# Fitting an antibody Fv to the helical face of a TIGR02452 family protein

The surface this antibody covers is mostly helical, with a short loop alongside. Alanines, leucines and valines lie among arginines and acidic side chains. It belongs to a TIGR02452 family protein from Actinomycetes.

Target sequence: MRAAGDFYRYHRAHDDLTYSDRVIYSPRVPVFRDDKGNLLPEPYEVSFLTAAAPNRSAIVRNQPERAAGIPAALLRRAVRVLHVAAAHGHRRLVLGAWGCGVFGNDPAVVAETFRLALLDNRYFDHVVFAVLDRQKGTSTLAAFVEALT

Starting Fv: VH: EVQLQESGPSLVKPSQTLSLTCSVTGDSITSRYWSWIRKFPGNKLEYMGYIDTNGLALYHPSLKSRISITRDTSKNQYYLQLNSVTTEDTATYYCARFNGYYWGQGTSVTVSS VL: DIVLTQSPATLSVTPGDSVSLSCRASQSVDVFLHWYQQKSHESPRLLIKYARTLMSGIPSRFSGSGSGTDFTLSINSVETEDFGMYFCQQLLDEPHTFGGGTKLEIK

Predicted structure:
Amino acid sequence: MRAAGDFYRYHRAHDDLTYSDRVIYSPRVPVFRDDKGNLLPEPYEVSFLTAAAPNRSAIVRNQPERAAGIPAALLRRAVRVLHVAAAHGHRRLVLGAWGCGVFGNDPAVVAETFRLALLDNRYFDHVVFAVLDRQKGTSTLAAFVEALT
Amino acid sequence: EVQLQESGPSLVKPSQTLSLTCSVTGDSITSRYWSWIRKFPGNKLEYMGYIDTNGLALYHPSLKSRISITRDTSKNQYYLQLNSVTTEDTATYYCARFNGYYWGQGTSVTVSS
Amino acid sequence: DIVLTQSPATLSVTPGDSVSLSCRASQSVDVFLHWYQQKSHESPRLLIKYARTLMSGIPSRFSGSGSGTDFTLSINSVETEDFGMYFCQQLLDEPHTFGGGTKLEIK
């Protein structure tokens, strides 16, 4: 995504490892290939929202005074993502395990902030959490299941 | 089912190091954050610190000079060391999964000569 | 550190009474507040997460409300099993501080 490259250059230019509340909306992006790289018989369009999670691992190591802002930032940004999606008319969402990898955010906190955001912002007919868990076990998925059920 | 169990001495002399172990079953210690919390006589709870998914520990500022939280992923255990204890460290010590979803049963530690 | 002040320190009631326990934060913690119950000789048990969400397996007579600085735990029709200590904990700022507790005891 062209806009995603500019998004991370912006954030790397700033010292605040919590990053910002900026959300990039990329409408109607054509998808030509499946997950294995094979060309699809017909491309289809997906709209994307790009938002930063705080780099918690780096914050704890290098900017510990900013750790206090992480839960509030996660919730505020989750709400903003939902608002932008709704404002552009979307009623079906796929959400990911935002910032739980190398950025070190607690999967339970991430899951709870999306749950809280969705409870107060009921714009959508269908919400799916696509949780990629490449670490040993299914710990990120388990945190999401525990929070959302 | 996630279970936590504390182990260690019930009596420690002043100026010595308190060392406690938390054994975790039903969850991997690298997949979550894990905390140490203590309850003083008089029912006051103090959050001592935690170890994150990357093995980095954060501590209550008042304890930072004498506390260490570490882990051994092969044993699925994490540890508390509290150096230079005084009688004011007498408390029940709990291990807990971060945000309080699961707690150990607690272990009573008395610091006395 | 964010200071959590719980009141009253002790609340004496008869089973069947309805009660409210207060937790006030020295600065806003948004919704990042948990409520725990601790009975004698037991570990704390999480009752309410994130100010108002009842944990699975907790009786519906318990409820939580509030945001920002003022939080309330309510128990409708106290049962004999409810007596013990109740603590709030904030999870916005590290260290994640606890309130001083409210003892709920039989009148």

All structures and outcomes here are computed predictions of the interface, not measurements. Binder residues carry a VH or VL label, and all others belong to the target. Numbering is sequential along each chain. Each design is built on, and compared with, the current lead, which at first is the starting Fv.

## CDR-H2 and CDR-L1 along the helices

The first design pairs VH Leu58→His with VL Asp30→Ile, and predicted binding is greatly reduced. VH Leu58 rests against Val60, while VL Asp30 has no lasting target contact. Histidine may be too polar a partner for valine, but the variant cannot be placed reliably and neither edit is tested alone.

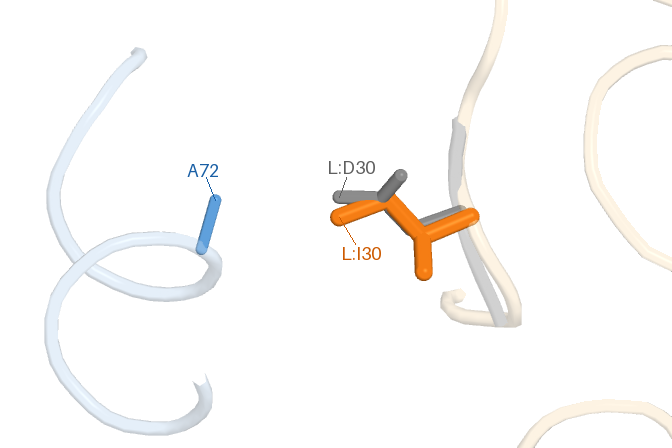
VL Asp30→Ile near target Ala72, with the variant laid onto the earlier design's pose, the old side chain gray, the new one orange and the target blue. Dashes in these pictures mark polar contacts in a single prediction; the text follows the consensus of the predictions, so the two can differ.

With VH Thr53→Val, VH Leu58→Ile and VL Phe32→Thr, predicted affinity is much lower, and the pose is uncertain. In the lead, VH Thr53 only grazes Gly104, but VL Phe32 spreads across Pro71, Ala72 and Leu75. Threonine probably cannot cover that nonpolar patch, though reshaping the VH contact with Val60 could also matter.

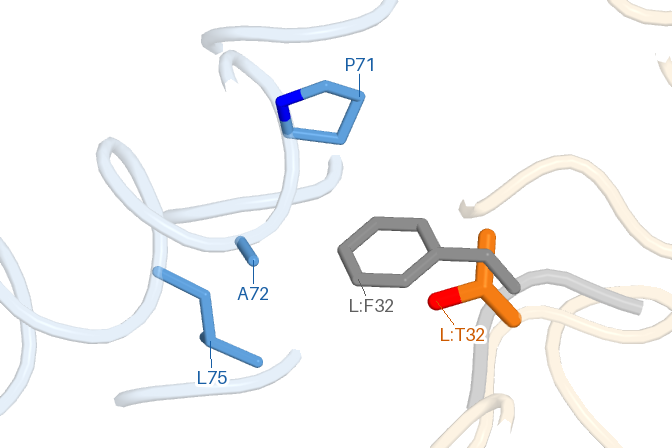
VL Phe32→Thr with target Pro71, Ala72 and Leu75.

## Around the target's Arg56 and Arg115

VH Asp52→Met is expected to hurt badly. The aspartate forms a salt bridge with Arg56, which also hydrogen-bonds to VH Tyr33 and VH Tyr50. The variant has no dependable pose, but methionine cannot offset a positive charge, so the lost bridge is the likely cause.

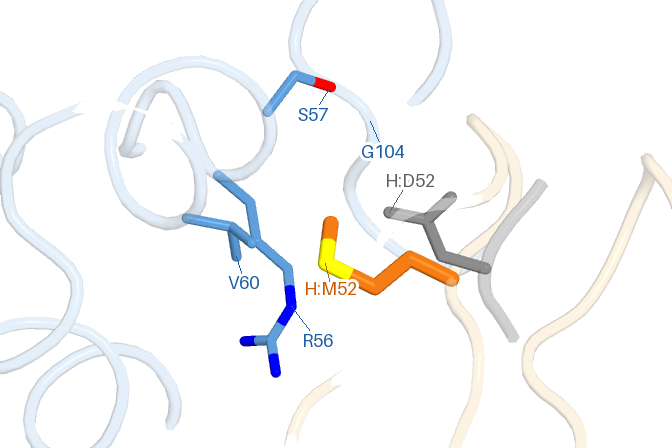
VH Asp52→Met with target Arg56, Ser57, Val60 and Gly104.

Predicted binding is also sharply reduced by VL Thr53→Asn. The threonine both lies against Arg115 and hydrogen-bonds to it. Asparagine is polar too, yet it is longer and lacks the methyl group, which suggests that shape matters here. How this variant would sit remains unclear.

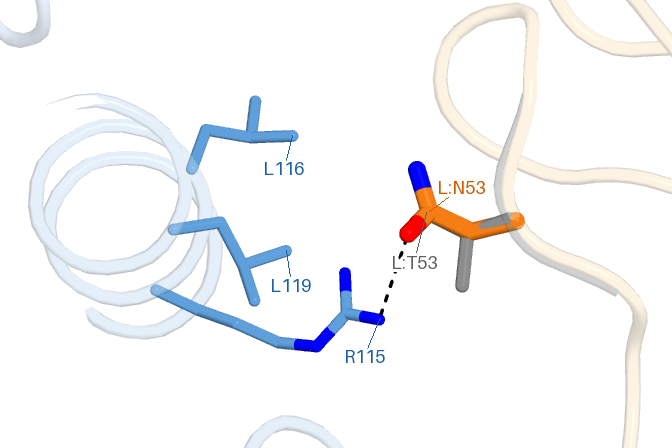
VL Thr53→Asn with target Arg115, Leu116 and Leu119.

Combining VH Tyr33→Trp, VH Asn54→Ser and VH Phe98→Trp lowers predicted affinity. In the lead, VH Tyr33 leans on Arg56 and Asp106 and hydrogen-bonds to Arg56 and the Gly104 backbone. VH Asn54 bonds to Ser57, and VH Phe98 brushes Asp106. The tryptophans may crowd this corner, or serine may fall short of its partner; without a trustworthy pose, both are guesses.

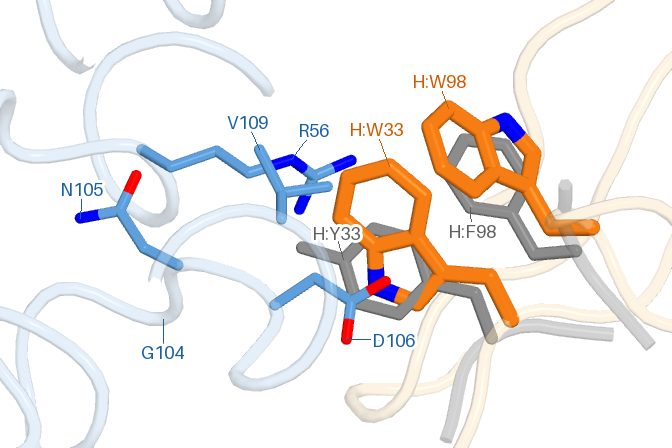
VH Tyr33→Trp and VH Phe98→Trp with target Arg56, Gly104, Asn105, Asp106 and Val109.

## The VL loops and the helical face

Next comes VL Val31→Tyr, and predicted binding is improved. Valine hardly reaches Leu75 and Leu116, whereas tyrosine settles against Leu116. Neighbouring VL Phe32 also trades its contact with Ala72 for Thr113. The larger ring seems to cover nonpolar surface that valine leaves open, and this design becomes the current lead.

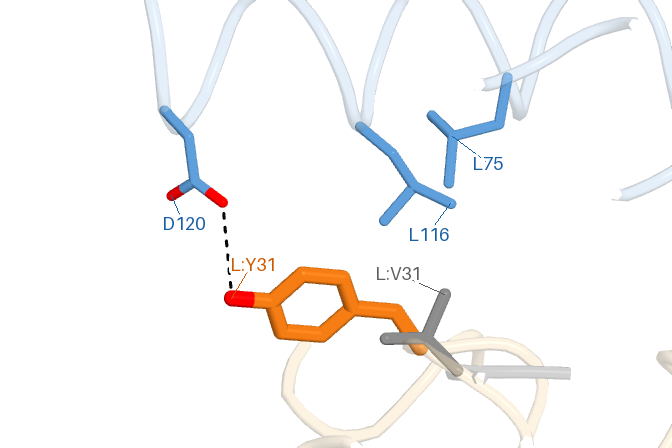
VL Val31→Tyr with target Leu75, Leu116 and Asp120.

For VL Leu92→Phe, predicted affinity is lower. Leucine nestles against Pro71 and Ala72, but phenylalanine keeps only Ala72. A flat, rigid ring apparently follows this surface less well than a branched chain.

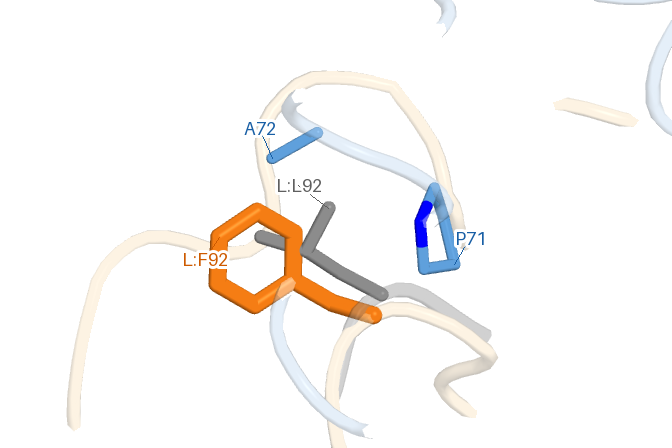
VL Leu92→Phe with target Pro71 and Ala72.

VL Tyr50→Phe is expected to hurt a great deal, and leaves the pose in doubt. The tyrosine lies across Glu112 and Leu116. Only its hydroxyl is removed, and that group makes no evident hydrogen bond to the target, so the contacts do not explain so large an effect.

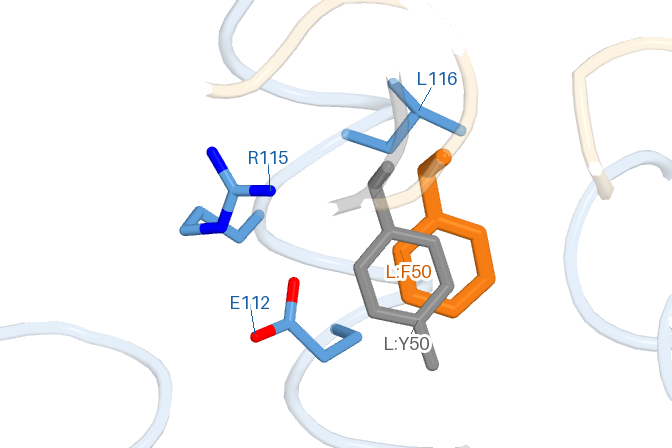
VL Tyr50→Phe with target Glu112, Arg115 and Leu116.

## The VH side, from Arg56 to Glu146

Together, VH Tyr33→Phe and VH Phe98→Lys give higher predicted affinity. VH Phe33 gives up the hydrogen bonds to Arg56 and the backbone of Gly104 and Asp106, but still presses against Arg56 and Asp106. VH Lys98 replaces glancing contacts with Asp106 and Val109 with a salt bridge to Asp106. That charge pairing is a plausible source of the gain, although the edits are not separated. Both enter the current lead.

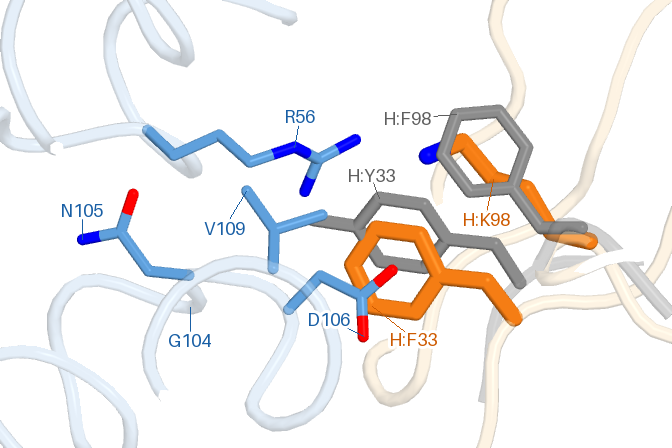
VH Tyr33→Phe and VH Phe98→Lys with target Arg56, Gly104, Asn105, Asp106 and Val109.

The following design brings VH Thr53→Asn, VH Ala57→Thr and VL Pro95→Ile, and predicted binding is improved. VH position 53 and VL position 95 have no persistent target contact before or after, and VH Thr57 just skims Val60. Nearby, VL Glu94 comes to rest on Ala67. The loops may be shifting, but the contacts give no clear explanation. All three edits are carried forward.

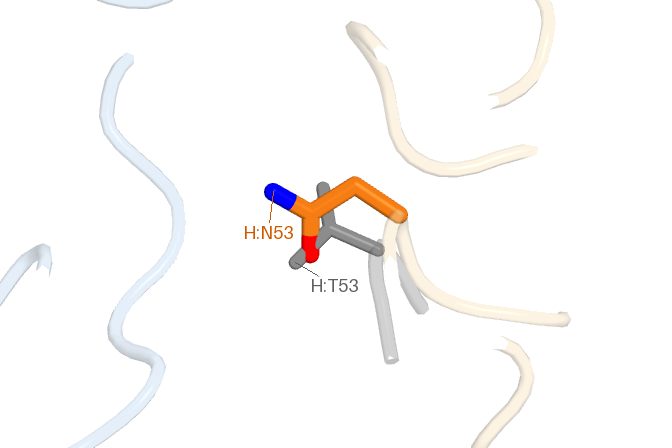
VH Thr53→Asn, with no target residue close enough to be drawn.

Predicted affinity drops with VH Phe33→Asn and VH Arg97→Leu. Asparagine hydrogen-bonds to Asp106 but loses the ring's packing, and leucine abandons the salt bridge to Glu146. VH Asn99 also loses its hydrogen bond to Glu146, VH Asp52 fits less snugly against Arg56, and VH Lys98 ends up near that arginine's like charge. A new salt bridge from VL Glu94 to Arg56 seems too little compensation.

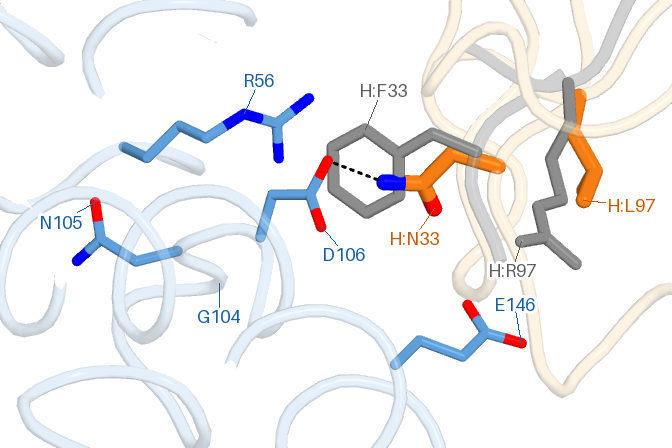
VH Phe33→Asn and VH Arg97→Leu with target Arg56, Gly104, Asn105, Asp106 and Glu146.

VH Lys98→Tyr with VL Tyr50→His is expected to hurt. The salt bridge to Asp106 gives way to a light touch on Asp106 and Val109, while the histidine keeps the contacts with Glu112 and Leu116. VH Ser31 leaves Ser139, and VL Glu94 again pairs with Arg56. Losing the lysine may explain the result, but the earlier sensitivity of VL position 50 leaves either edit suspect.

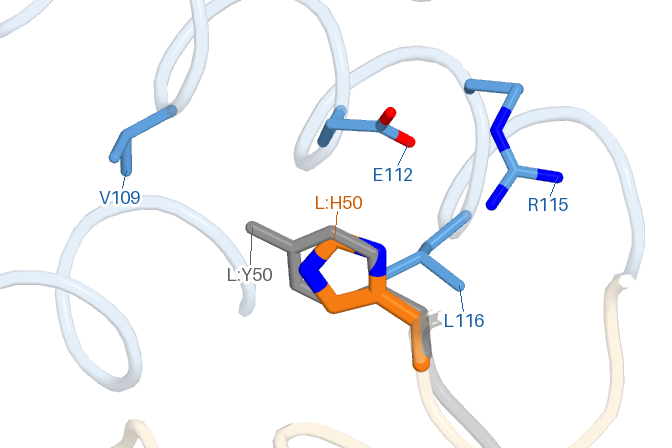
VL Tyr50→His with target Val109, Glu112, Arg115 and Leu116.

After VH Leu56→Phe, predicted binding is essentially unchanged. Leucine lies along Ser57, Val60 and Arg61, whereas phenylalanine only grazes Arg61. The contacts do not show why this costs so little; perhaps the position is peripheral. The current lead keeps leucine.

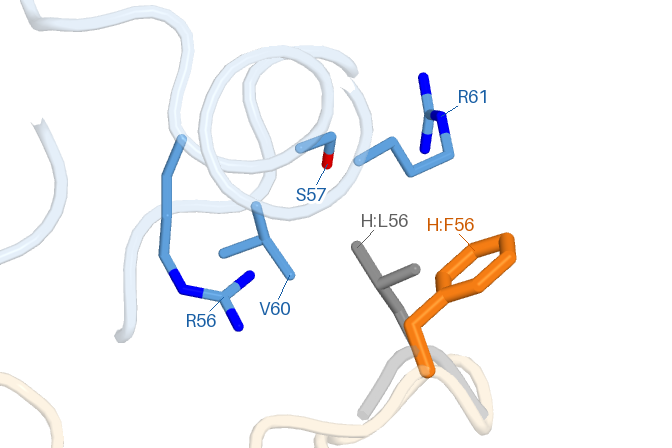
VH Leu56→Phe with target Arg56, Ser57, Val60 and Arg61.

With VH Asn99→Lys, predicted binding is reduced. Asparagine hydrogen-bonds to Glu146, but lysine makes only faint contact with Asp106 and Val109. VH Lys98 loses its bridge to Asp106 and VL Leu92 leaves Ala72, although VH Tyr101 gains a hydrogen bond to Glu112. Even beside acidic residues, an extra positive charge can apparently disturb a pairing already in place.

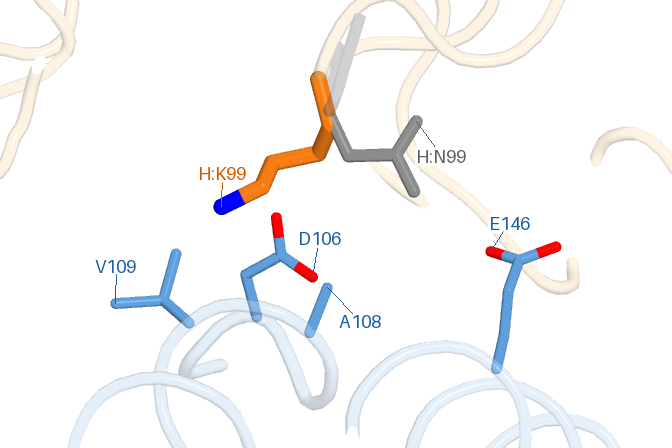
VH Asn99→Lys with target Asp106, Ala108, Val109 and Glu146.

## What this surface asks of a binder

The best design overall carries VH Tyr33→Phe, VH Thr53→Asn, VH Ala57→Thr, VH Phe98→Lys, VL Val31→Tyr and VL Pro95→Ile. Its predicted affinity is much higher than that of the starting Fv, and its interface is modelled with confidence.

Final Fv: VH: EVQLQESGPSLVKPSQTLSLTCSVTGDSITSRFWSWIRKFPGNKLEYMGYIDNNGLTLYHPSLKSRISITRDTSKNQYYLQLNSVTTEDTATYYCARKNGYYWGQGTSVTVSS VL: DIVLTQSPATLSVTPGDSVSLSCRASQSVDYFLHWYQQKSHESPRLLIKYARTLMSGIPSRFSGSGSGTDFTLSINSVETEDFGMYFCQQLLDEIHTFGGGTKLEIK

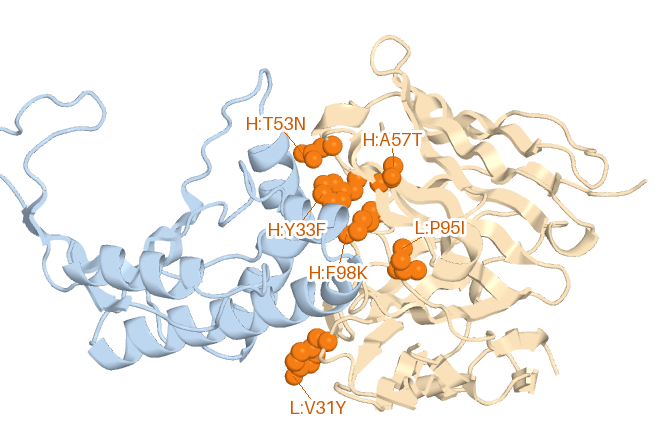
The whole final complex, with the target pale blue, the binder pale orange and side chains that differ from the start as orange spheres.

On VH, the predictions favor well-placed opposite charges: VH Asp52 for Arg56, VH Lys98 for Asp106, and VH Arg97 for Glu146, supported by neutral VH Asn99. A phenyl ring suits VH position 33, and VH Leu58 covers Val60. Only the aspartate and asparagine are tested individually, so the others are less certain.

On VL, they favor close shape matching. VL Tyr31 and VL Tyr50 cover Leu116, with the former also hydrogen-bonding to Asp120 in the final model. VL Phe32 spans Pro71, Leu75 and Thr113, VL Leu92 meets Ala72, and small, polar VL Thr53 fits Arg115.

The predictions argue against removing the VH salt bridges, adding lysine at VH position 99, or putting phenylalanine at VL position 92. Even conservative-looking swaps at VL Tyr50 and VL Thr53 are best avoided.